Student: Which surface does this minibinder cover on its target, a DUF3888 domain-containing protein from Bacillales?

The target sequence is: MKKLFILFGLLLLVGCNNKEKEEDTFKFRDEIQAIIAIDQGPEPTDPQEIKNADEINIFVDAMQNADRYQGPVSDVGSRYKLEVTYKNDATETIDLWLFSSITGRFEVDDVKYSLNEKAIPKLINFLGK

The starting binder is: SFEDHSAILEVGIEQIRQNKPLDTVRAAIMRAAERRGKAGDVKMLAEIFHFAEQLWQRHKARQ

In silico complex, binder last:
């Protein structure tokens, strides 16, 4: 019966490893009330307020499936600044770069993330631009 | 500029879609940067090459 207790201890160690992997991905703090997208391009459009759940989900799916980015960064400014308001009234600011139909990144509190290529076309189509 | 970054990277992406070797992709990126007068923007090129190399690796892994 010693082997059963050893196997139980190993399962606990596996659980700790899963927590480390989860910390490498971006998570929104809470349920989102609204996102304001501020165009920082050379011919900026008016800020877009995003309150529709399906539209908010475009951003949630894109950003929570991103990977940590530790590569080089240019001096190019972000195309969009996203102001996120949570249902508990907390706020968060995200800088967003959409460099191509399959390449982009975002940054939150100096932490950088690379967007999954599959997520980028939906972001581009929604932001209109 | 953001526009230069995007245009130069798209040249590399097209080479990747054509299954070009990585050295060919990098050369195409450099030529595109030269055509735009951006061959001296070391930080921008470093970021572009990084994305292109990652895309190239992912493209090869699908084959």
């Amino acid at each position: 019966m010693k082997k059963l207790f050893i196997l139980f201890g190993l399962l606990l160690l596996v659980g700790c490893n899963n927590k480390e992997k989860e910390e490498d991905t971006f998570k929104f703090r809470d349920e989102i009330q609204a996102i304001i997208a501020i165009d920082q391009g050379p011919e900026p459009t008016d800020p877009q307020e995003i309150k529709n759940a399906d539209e908010i989900n475009i951003f949630v799916d894109a950003m929570q499936n991103a990977d940590r980015y530790q590569g080089p960064v240019s001096d190019v400014g972000s195309r969009y600044k996203l102001e996120v308001t949570y249902k508990n009234d907390a706020t968060e600011t995200i800088d967003l770069w959409l460099f191509s139909s399959i390449t982009g990144r975002f940054e939150v509190d100096d932490v950088k993330y690379s967007l999954n290529e599959k997520a980028i076309p939906k972001l581009i189509n929604f932001l209109g631009k | 500029s953001f526009e230069d970054h995007s245009a130069i990277l798209e040249v590399g992406i097209e080479q990747i879609r054509q299954n070009k070797p990585l050295d060919t992709v990098r050369a195409a990126i450099m030529r595109a940067a030269e055509r735009r007068g951006k061959a001296g923007d070391v930080k921008m090129l470093a970021e572009i090459f990084h994305f292109a190399e990652q895309l190239w690796q992912r493209h090869k892994a699908r084959q």

Tutor: Its first and third helices cover the target's Tyr69 to Val76 loop and a neighboring patch including Phe99, Thr103 and Arg105. All structures and binding effects here are computed, not measured in a laboratory.

Student: How does the binder fare with p.Glu47Asp and p.Phe51Leu?

Tutor: Binder Glu47 hydrogen-bonds to target Ser74, forms a salt bridge with Arg105 and touches Pro72, Val73 and Phe99. Binder Phe51 meets Tyr69, Phe99, Thr103 and Arg105. The mutant is predicted to be very harmful, with no reliable placement on the target. Aspartate may be too short for glutamate's bonds, though either substitution could be responsible.

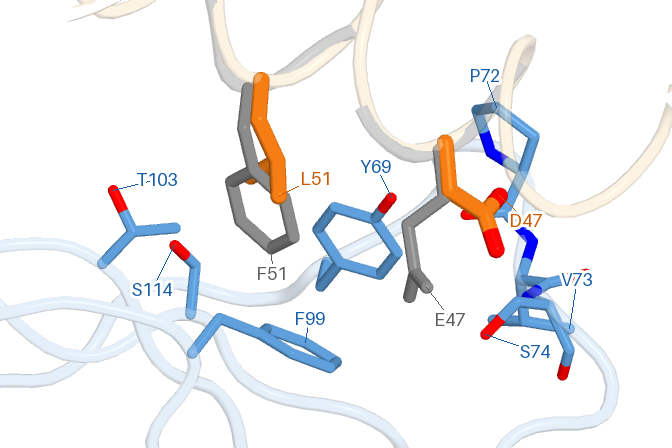
p.Glu47Asp and p.Phe51Leu are laid onto the earlier pose near target Tyr69, Ser74 and Phe99, with old side chains gray, new ones orange and target residues blue. The close-ups each come from a single predicted structure, whose polar contacts are dashed; a bond that most other predictions lack is treated as absent in the text.

Student: What about p.Ser6Ala with p.His50Asn?

Tutor: Binder Ser6 hydrogen-bonds to the backbone of target Phe99, while His50 rests on target Tyr69, Gly71 and Pro72. Computed binding goes down sharply, and no dependable complex emerges. Losing the hydroxyl, the ring or both could explain it.

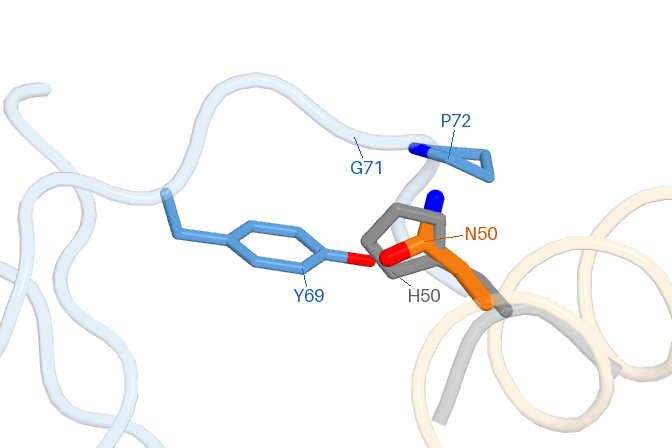
p.His50Asn appears beside target Tyr69, Gly71 and Pro72.

Student: And p.Glu47Ile with p.Leu55Ala?

Tutor: Binder Glu47 bonds to Ser74 and Arg105, and Leu55 touches target Ile102. This pair is predicted to diminish binding greatly, leaving the pose uncertain. Isoleucine cannot make those polar bonds, and alanine offers less hydrophobic surface.

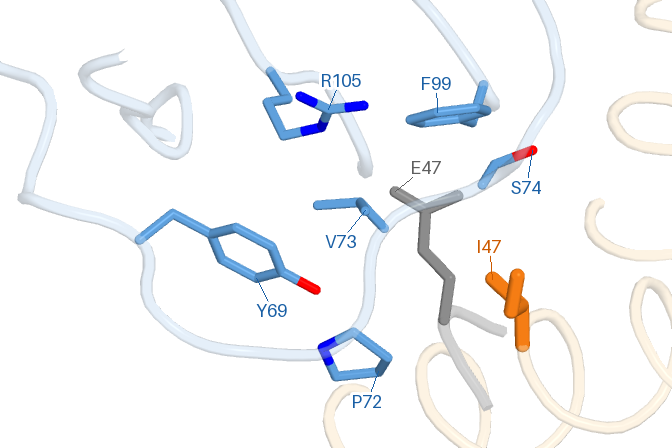
p.Glu47Ile is shown near target Ser74, Phe99 and Arg105.

Student: Suppose p.Glu10Trp accompanies p.Glu47Asp?

Tutor: Binder Glu10 lies against target Ser100, and Glu47 links Ser74 with Arg105. The mutant is far inferior by the score and lacks a trustworthy pose. Aspartate recurs with a different partner, suggesting that charge alone is insufficient at 47.

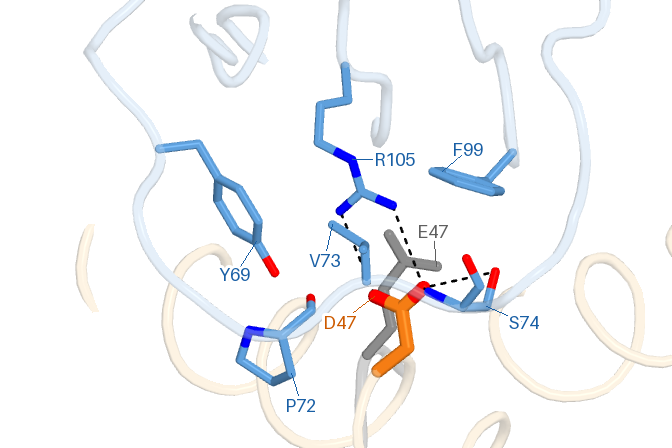
p.Glu47Asp is drawn with target Tyr69, Ser74 and Arg105.

Student: What do p.Glu10Leu and p.Ala46Leu do?

Tutor: Binder Glu10 contacts target Ser100, and Ala46 contacts Pro72. Computed binding drops steeply. No convincing pose results, and the contacts leave the cause unexplained.

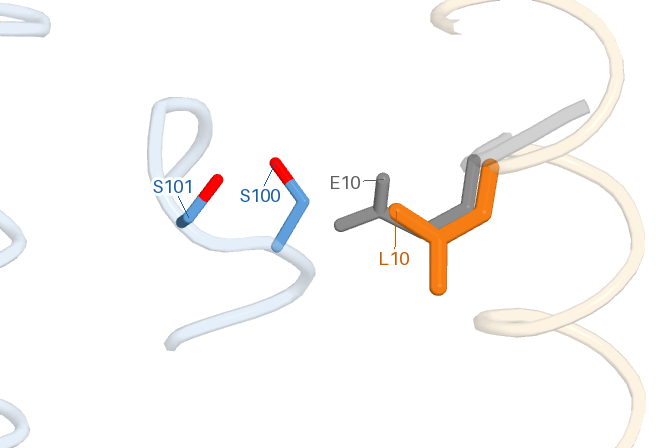
p.Glu10Leu is overlaid on the earlier pose by target Ser100 and Ser101.

Student: How about p.Phe2Lys with p.Lys43Arg?

Tutor: Binder Phe2 nestles among target Val76, Arg79, Trp97, Leu98 and Phe99; Lys43 forms a salt bridge with Asp75. The pair is predicted to be harmless but no better, so the start remains the running best. Lys2 touches only Val76, Gly77 and Arg79. Arg43 keeps the bridge, meets Ser74 and hydrogen-bonds to Val73's backbone, perhaps compensating.

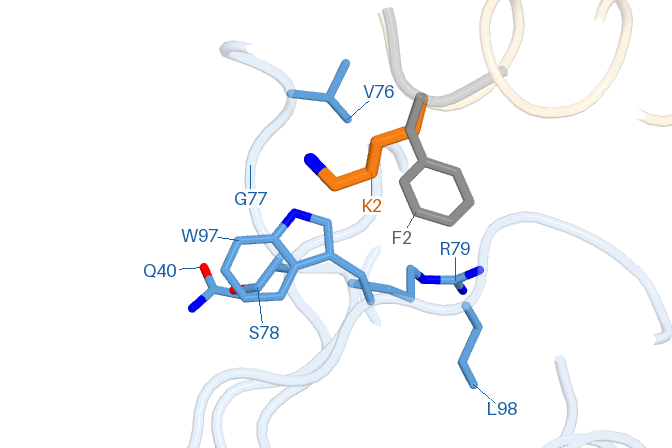
p.Phe2Lys is shown near target Val76, Arg79 and Trp97.

Student: And p.Phe2Glu with p.Ala46Gln?

Tutor: Binder Phe2 occupies that largely hydrophobic patch, and Ala46 touches target Pro72. Computed binding hardly moves, so neither is kept. Gln46 still meets Pro72, while Glu2 forms salt bridges with target Arg79 and Lys129, which may replace the lost packing.

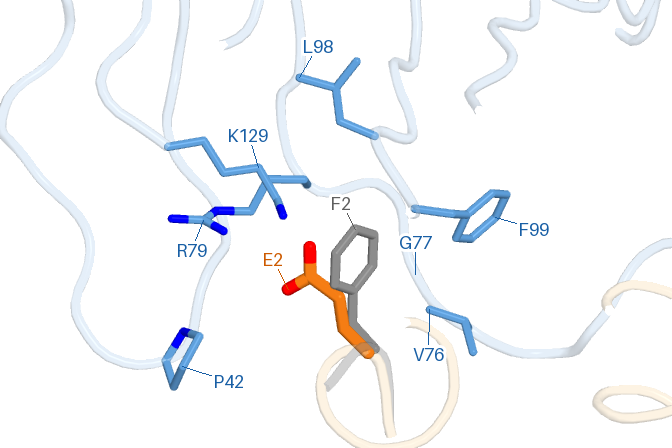
p.Phe2Glu appears with target Val76, Arg79 and Lys129.

Student: What happens with p.Glu47Gln and p.Arg58Met?

Tutor: Binder Glu47 pairs with target Arg105, whereas Arg58 only grazes Glu117. The mutant is predicted to be severely harmful, without a credible pose. Glutamine preserves length but removes charge, so the lost salt bridge is a plausible cause.

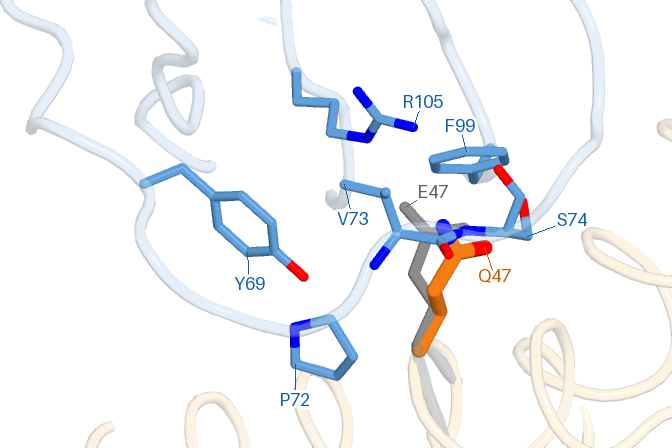
p.Glu47Gln is laid onto the earlier pose near target Ser74 and Arg105.

Student: What of p.His5Phe with p.His50Trp?

Tutor: Binder His5 touches target Val76 and Phe99; His50 covers Tyr69, Gly71 and Pro72. These substitutions are predicted to boost binding, and both enter the running best. Phe5 keeps the same partners, and Trp50 adds Gln70. Binder Met44 now meets Val76, while Glu47 leaves Val73 and hydrogen-bonds to Tyr69. Larger, more hydrophobic rings probably cover these surfaces better, though their contributions cannot be separated.

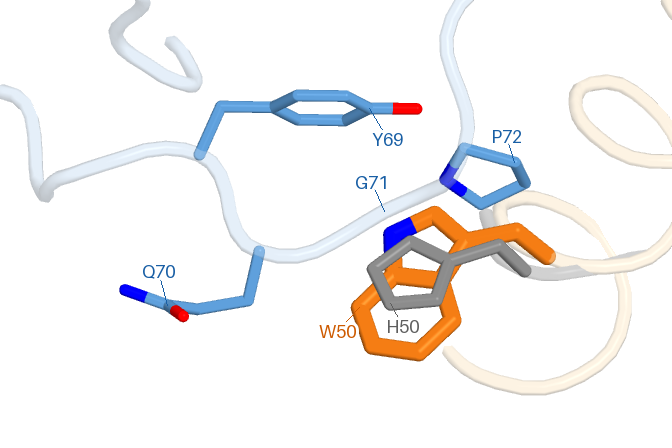
p.His50Trp is shown with target Tyr69, Gln70, Gly71 and Pro72.

Student: On that design, what about p.Glu47Gln and p.Trp50Ile?

Tutor: Binder Glu47 now bonds to target Tyr69, Ser74 and Arg105, and Trp50 spans Tyr69 to Pro72. Computed binding goes far down, and the placement becomes unreliable. Both a charge and a broad ring disappear, and either might matter.

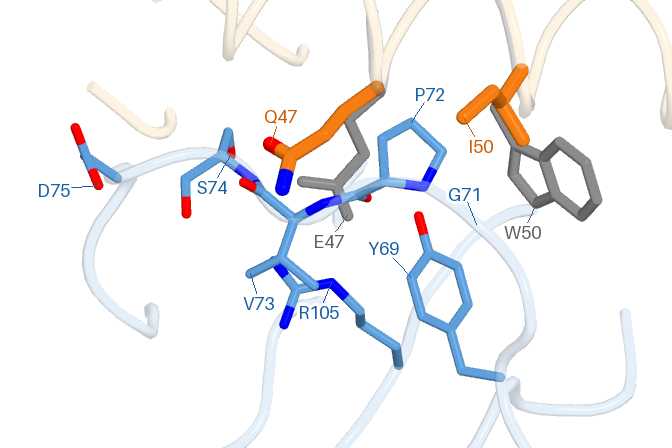
p.Glu47Gln and p.Trp50Ile are overlaid on the earlier pose by target Tyr69, Pro72 and Arg105.

Student: And p.Glu3Pro with p.Lys43Met?

Tutor: Binder Glu3 touches target Pro42, and Lys43 pairs with Asp75. By the score, this mutant roughly ties the running best, which stays. Pro3 just brushes Pro42, and Met43 rests against Ser74. The Asp75 salt bridge seems dispensable.

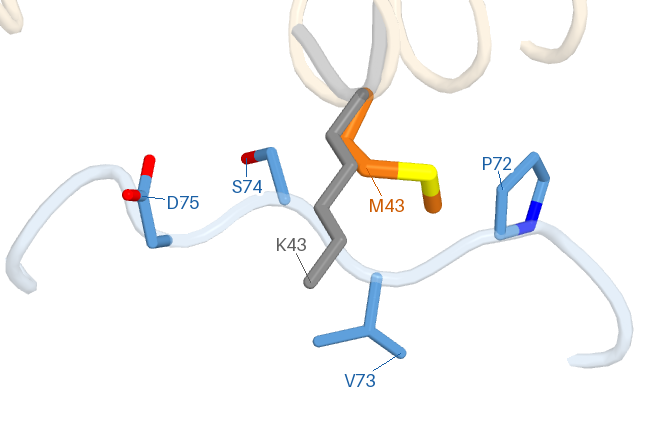
p.Lys43Met is drawn near target Ser74 and Asp75.

Student: How do p.Phe5His and p.Lys43Ala fare?

Tutor: Binder Phe5 contacts target Val76 and Phe99, and Lys43 contacts Asp75. Together the substitutions are predicted to diminish binding substantially. His5 retains its partners, but Ala43 scarcely reaches Val73 and Ser74. Binder Glu47 loses packing against Tyr69 and Pro72, plus its bond to Ser74's backbone. Either substitution might loosen that network.

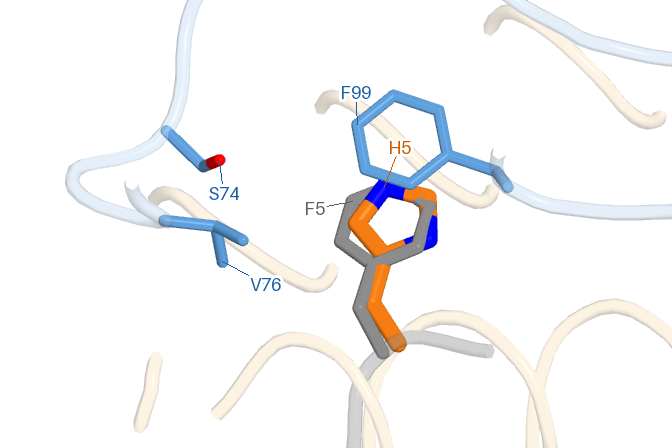
p.Phe5His appears beside target Ser74, Val76 and Phe99.

Student: What about p.Lys43Ile with p.Glu47Met?

Tutor: Binder Lys43 bridges to target Asp75, and Glu47 holds Tyr69, Ser74 and Arg105. The mutant is greatly inferior by the score, with no dependable pose. Since an earlier mutant tolerates losing Lys43's charge, the missing carboxylate at 47 is the likelier cause.

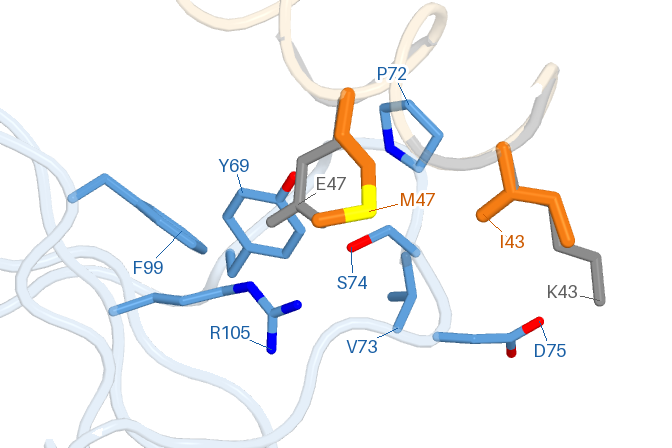
p.Lys43Ile and p.Glu47Met are laid onto the earlier pose near target Ser74, Asp75 and Arg105.

Student: And p.Phe2Tyr with p.Glu47Asn?

Tutor: Binder Phe2 sits by target Val76, Arg79 and Trp97 to Phe99, while Glu47 makes its three polar links. Computed binding plunges, and no reliable complex forms. Position 2 accepts more drastic changes, so suspicion falls on the short, neutral asparagine.

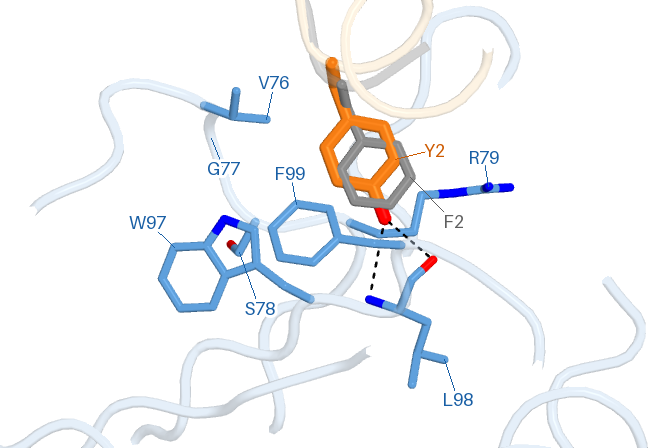
p.Phe2Tyr is shown among target Val76, Arg79, Trp97 and Phe99.

Student: What follows from p.Lys43Leu and p.Phe51Val?

Tutor: Binder Lys43 pairs with target Asp75, and Phe51 touches Tyr69, Phe99 and Thr103. The mutant is predicted to be helpful and becomes the running best. Leu43 only skims Ser74, Val51 touches just Thr103, and binder Leu9 loses Thr103. These reduced contacts do not explain the gain, and neither substitution is isolated.

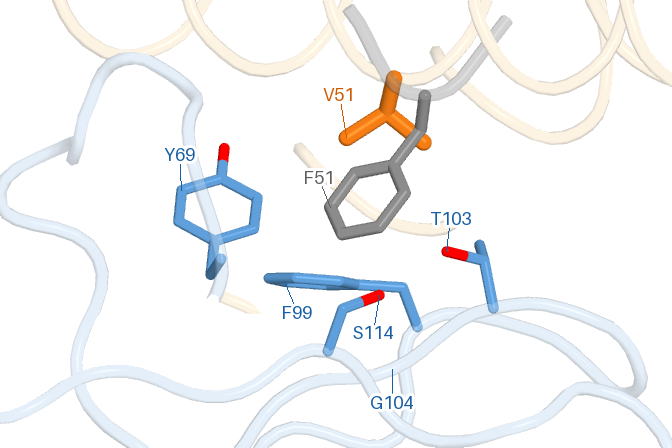
p.Phe51Val is drawn with target Tyr69, Phe99 and Thr103.

Student: From there, how about p.Trp50Asn with p.Val51Tyr?

Tutor: Binder Trp50 covers target Tyr69 to Pro72, and Val51 meets Thr103. Computed binding goes down heavily. Asn50 hydrogen-bonds to Tyr69 but packs only against Pro72; Tyr51 reaches Tyr69, Phe99 and Thr103. Binder Leu9 regains Thr103 as Leu55 loses it, and Glu47 loses packing against Tyr69 and Ser74. Added bulk at 51 apparently cannot replace the ring at 50.

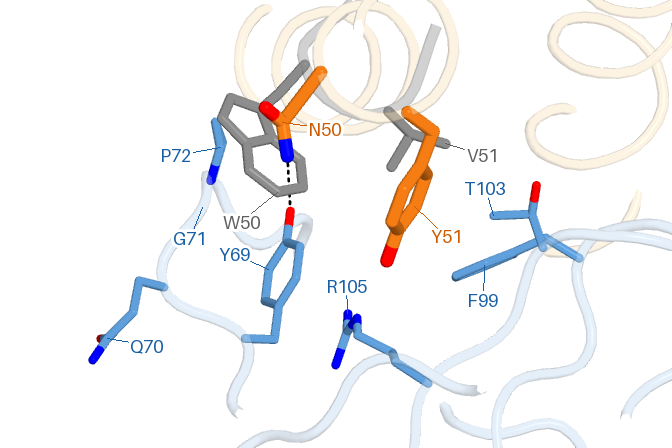
p.Trp50Asn and p.Val51Tyr appear near target Tyr69, Pro72 and Thr103.

Student: And p.Trp50Asp with p.Val51Glu?

Tutor: Again binder Trp50 starts on the target loop and Val51 on Thr103. This pair is predicted to be strongly harmful, and the binder adopts a different pose. Asp50 hydrogen-bonds to Ser74 and touches Val76 and Phe99. Glu51 bonds to Asp75's backbone, close to its like charge. Two acids probably suit the original uncharged contacts poorly.

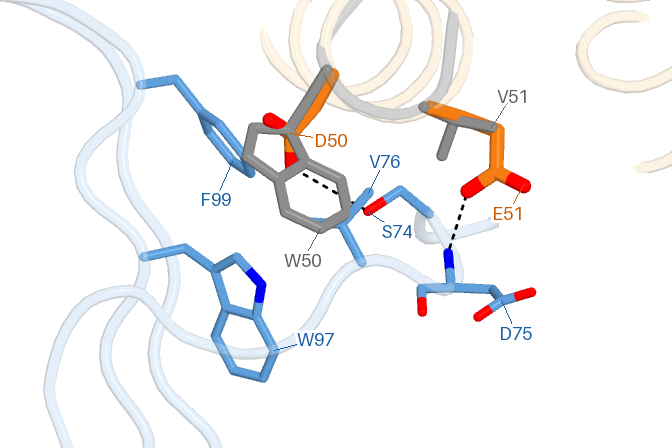
p.Trp50Asp and p.Val51Glu are shown near target Ser74, Asp75 and Phe99, with the old binder laid onto the new pose.

Student: Which design is best overall?

Tutor: The one carrying p.His5Phe, p.Lys43Leu, p.His50Trp and p.Phe51Val. Its computed binding is far above the start's, with a confidently predicted interface.

Its sequence is: SFEDFSAILEVGIEQIRQNKPLDTVRAAIMRAAERRGKAGDVLMLAEIFWVAEQLWQRHKARQ

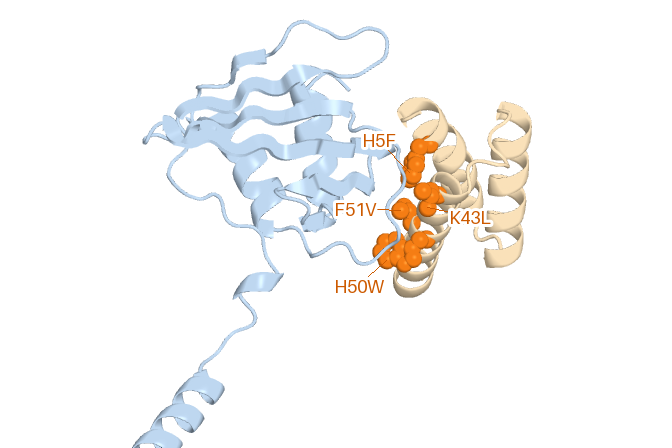
The final complex shows the target in pale blue, the binder in pale orange and side chains differing from the start as orange spheres.

Student: So what does this target want?

Tutor: The predictions favor binder Glu47, long and negatively charged, facing target Tyr69, Ser74 and Arg105. They also favor a broad ring at 50 over Tyr69 to Pro72 and phenylalanine at 5 against Val76 and Phe99. Binder Ser6 supplies a hydrogen bond to Phe99's backbone, Ile13 and Leu55 cover Ile102, and Arg58 and Arg62 pair with Glu117. Valine suffices at 51, position 2 accepts aromatic or charged side chains, and 43 accepts long basic or hydrophobic ones. Since substitutions always come in pairs, individual roles remain inferences, but the predictions argue against replacing Glu47, shrinking residue 50 or putting acids at both 50 and 51.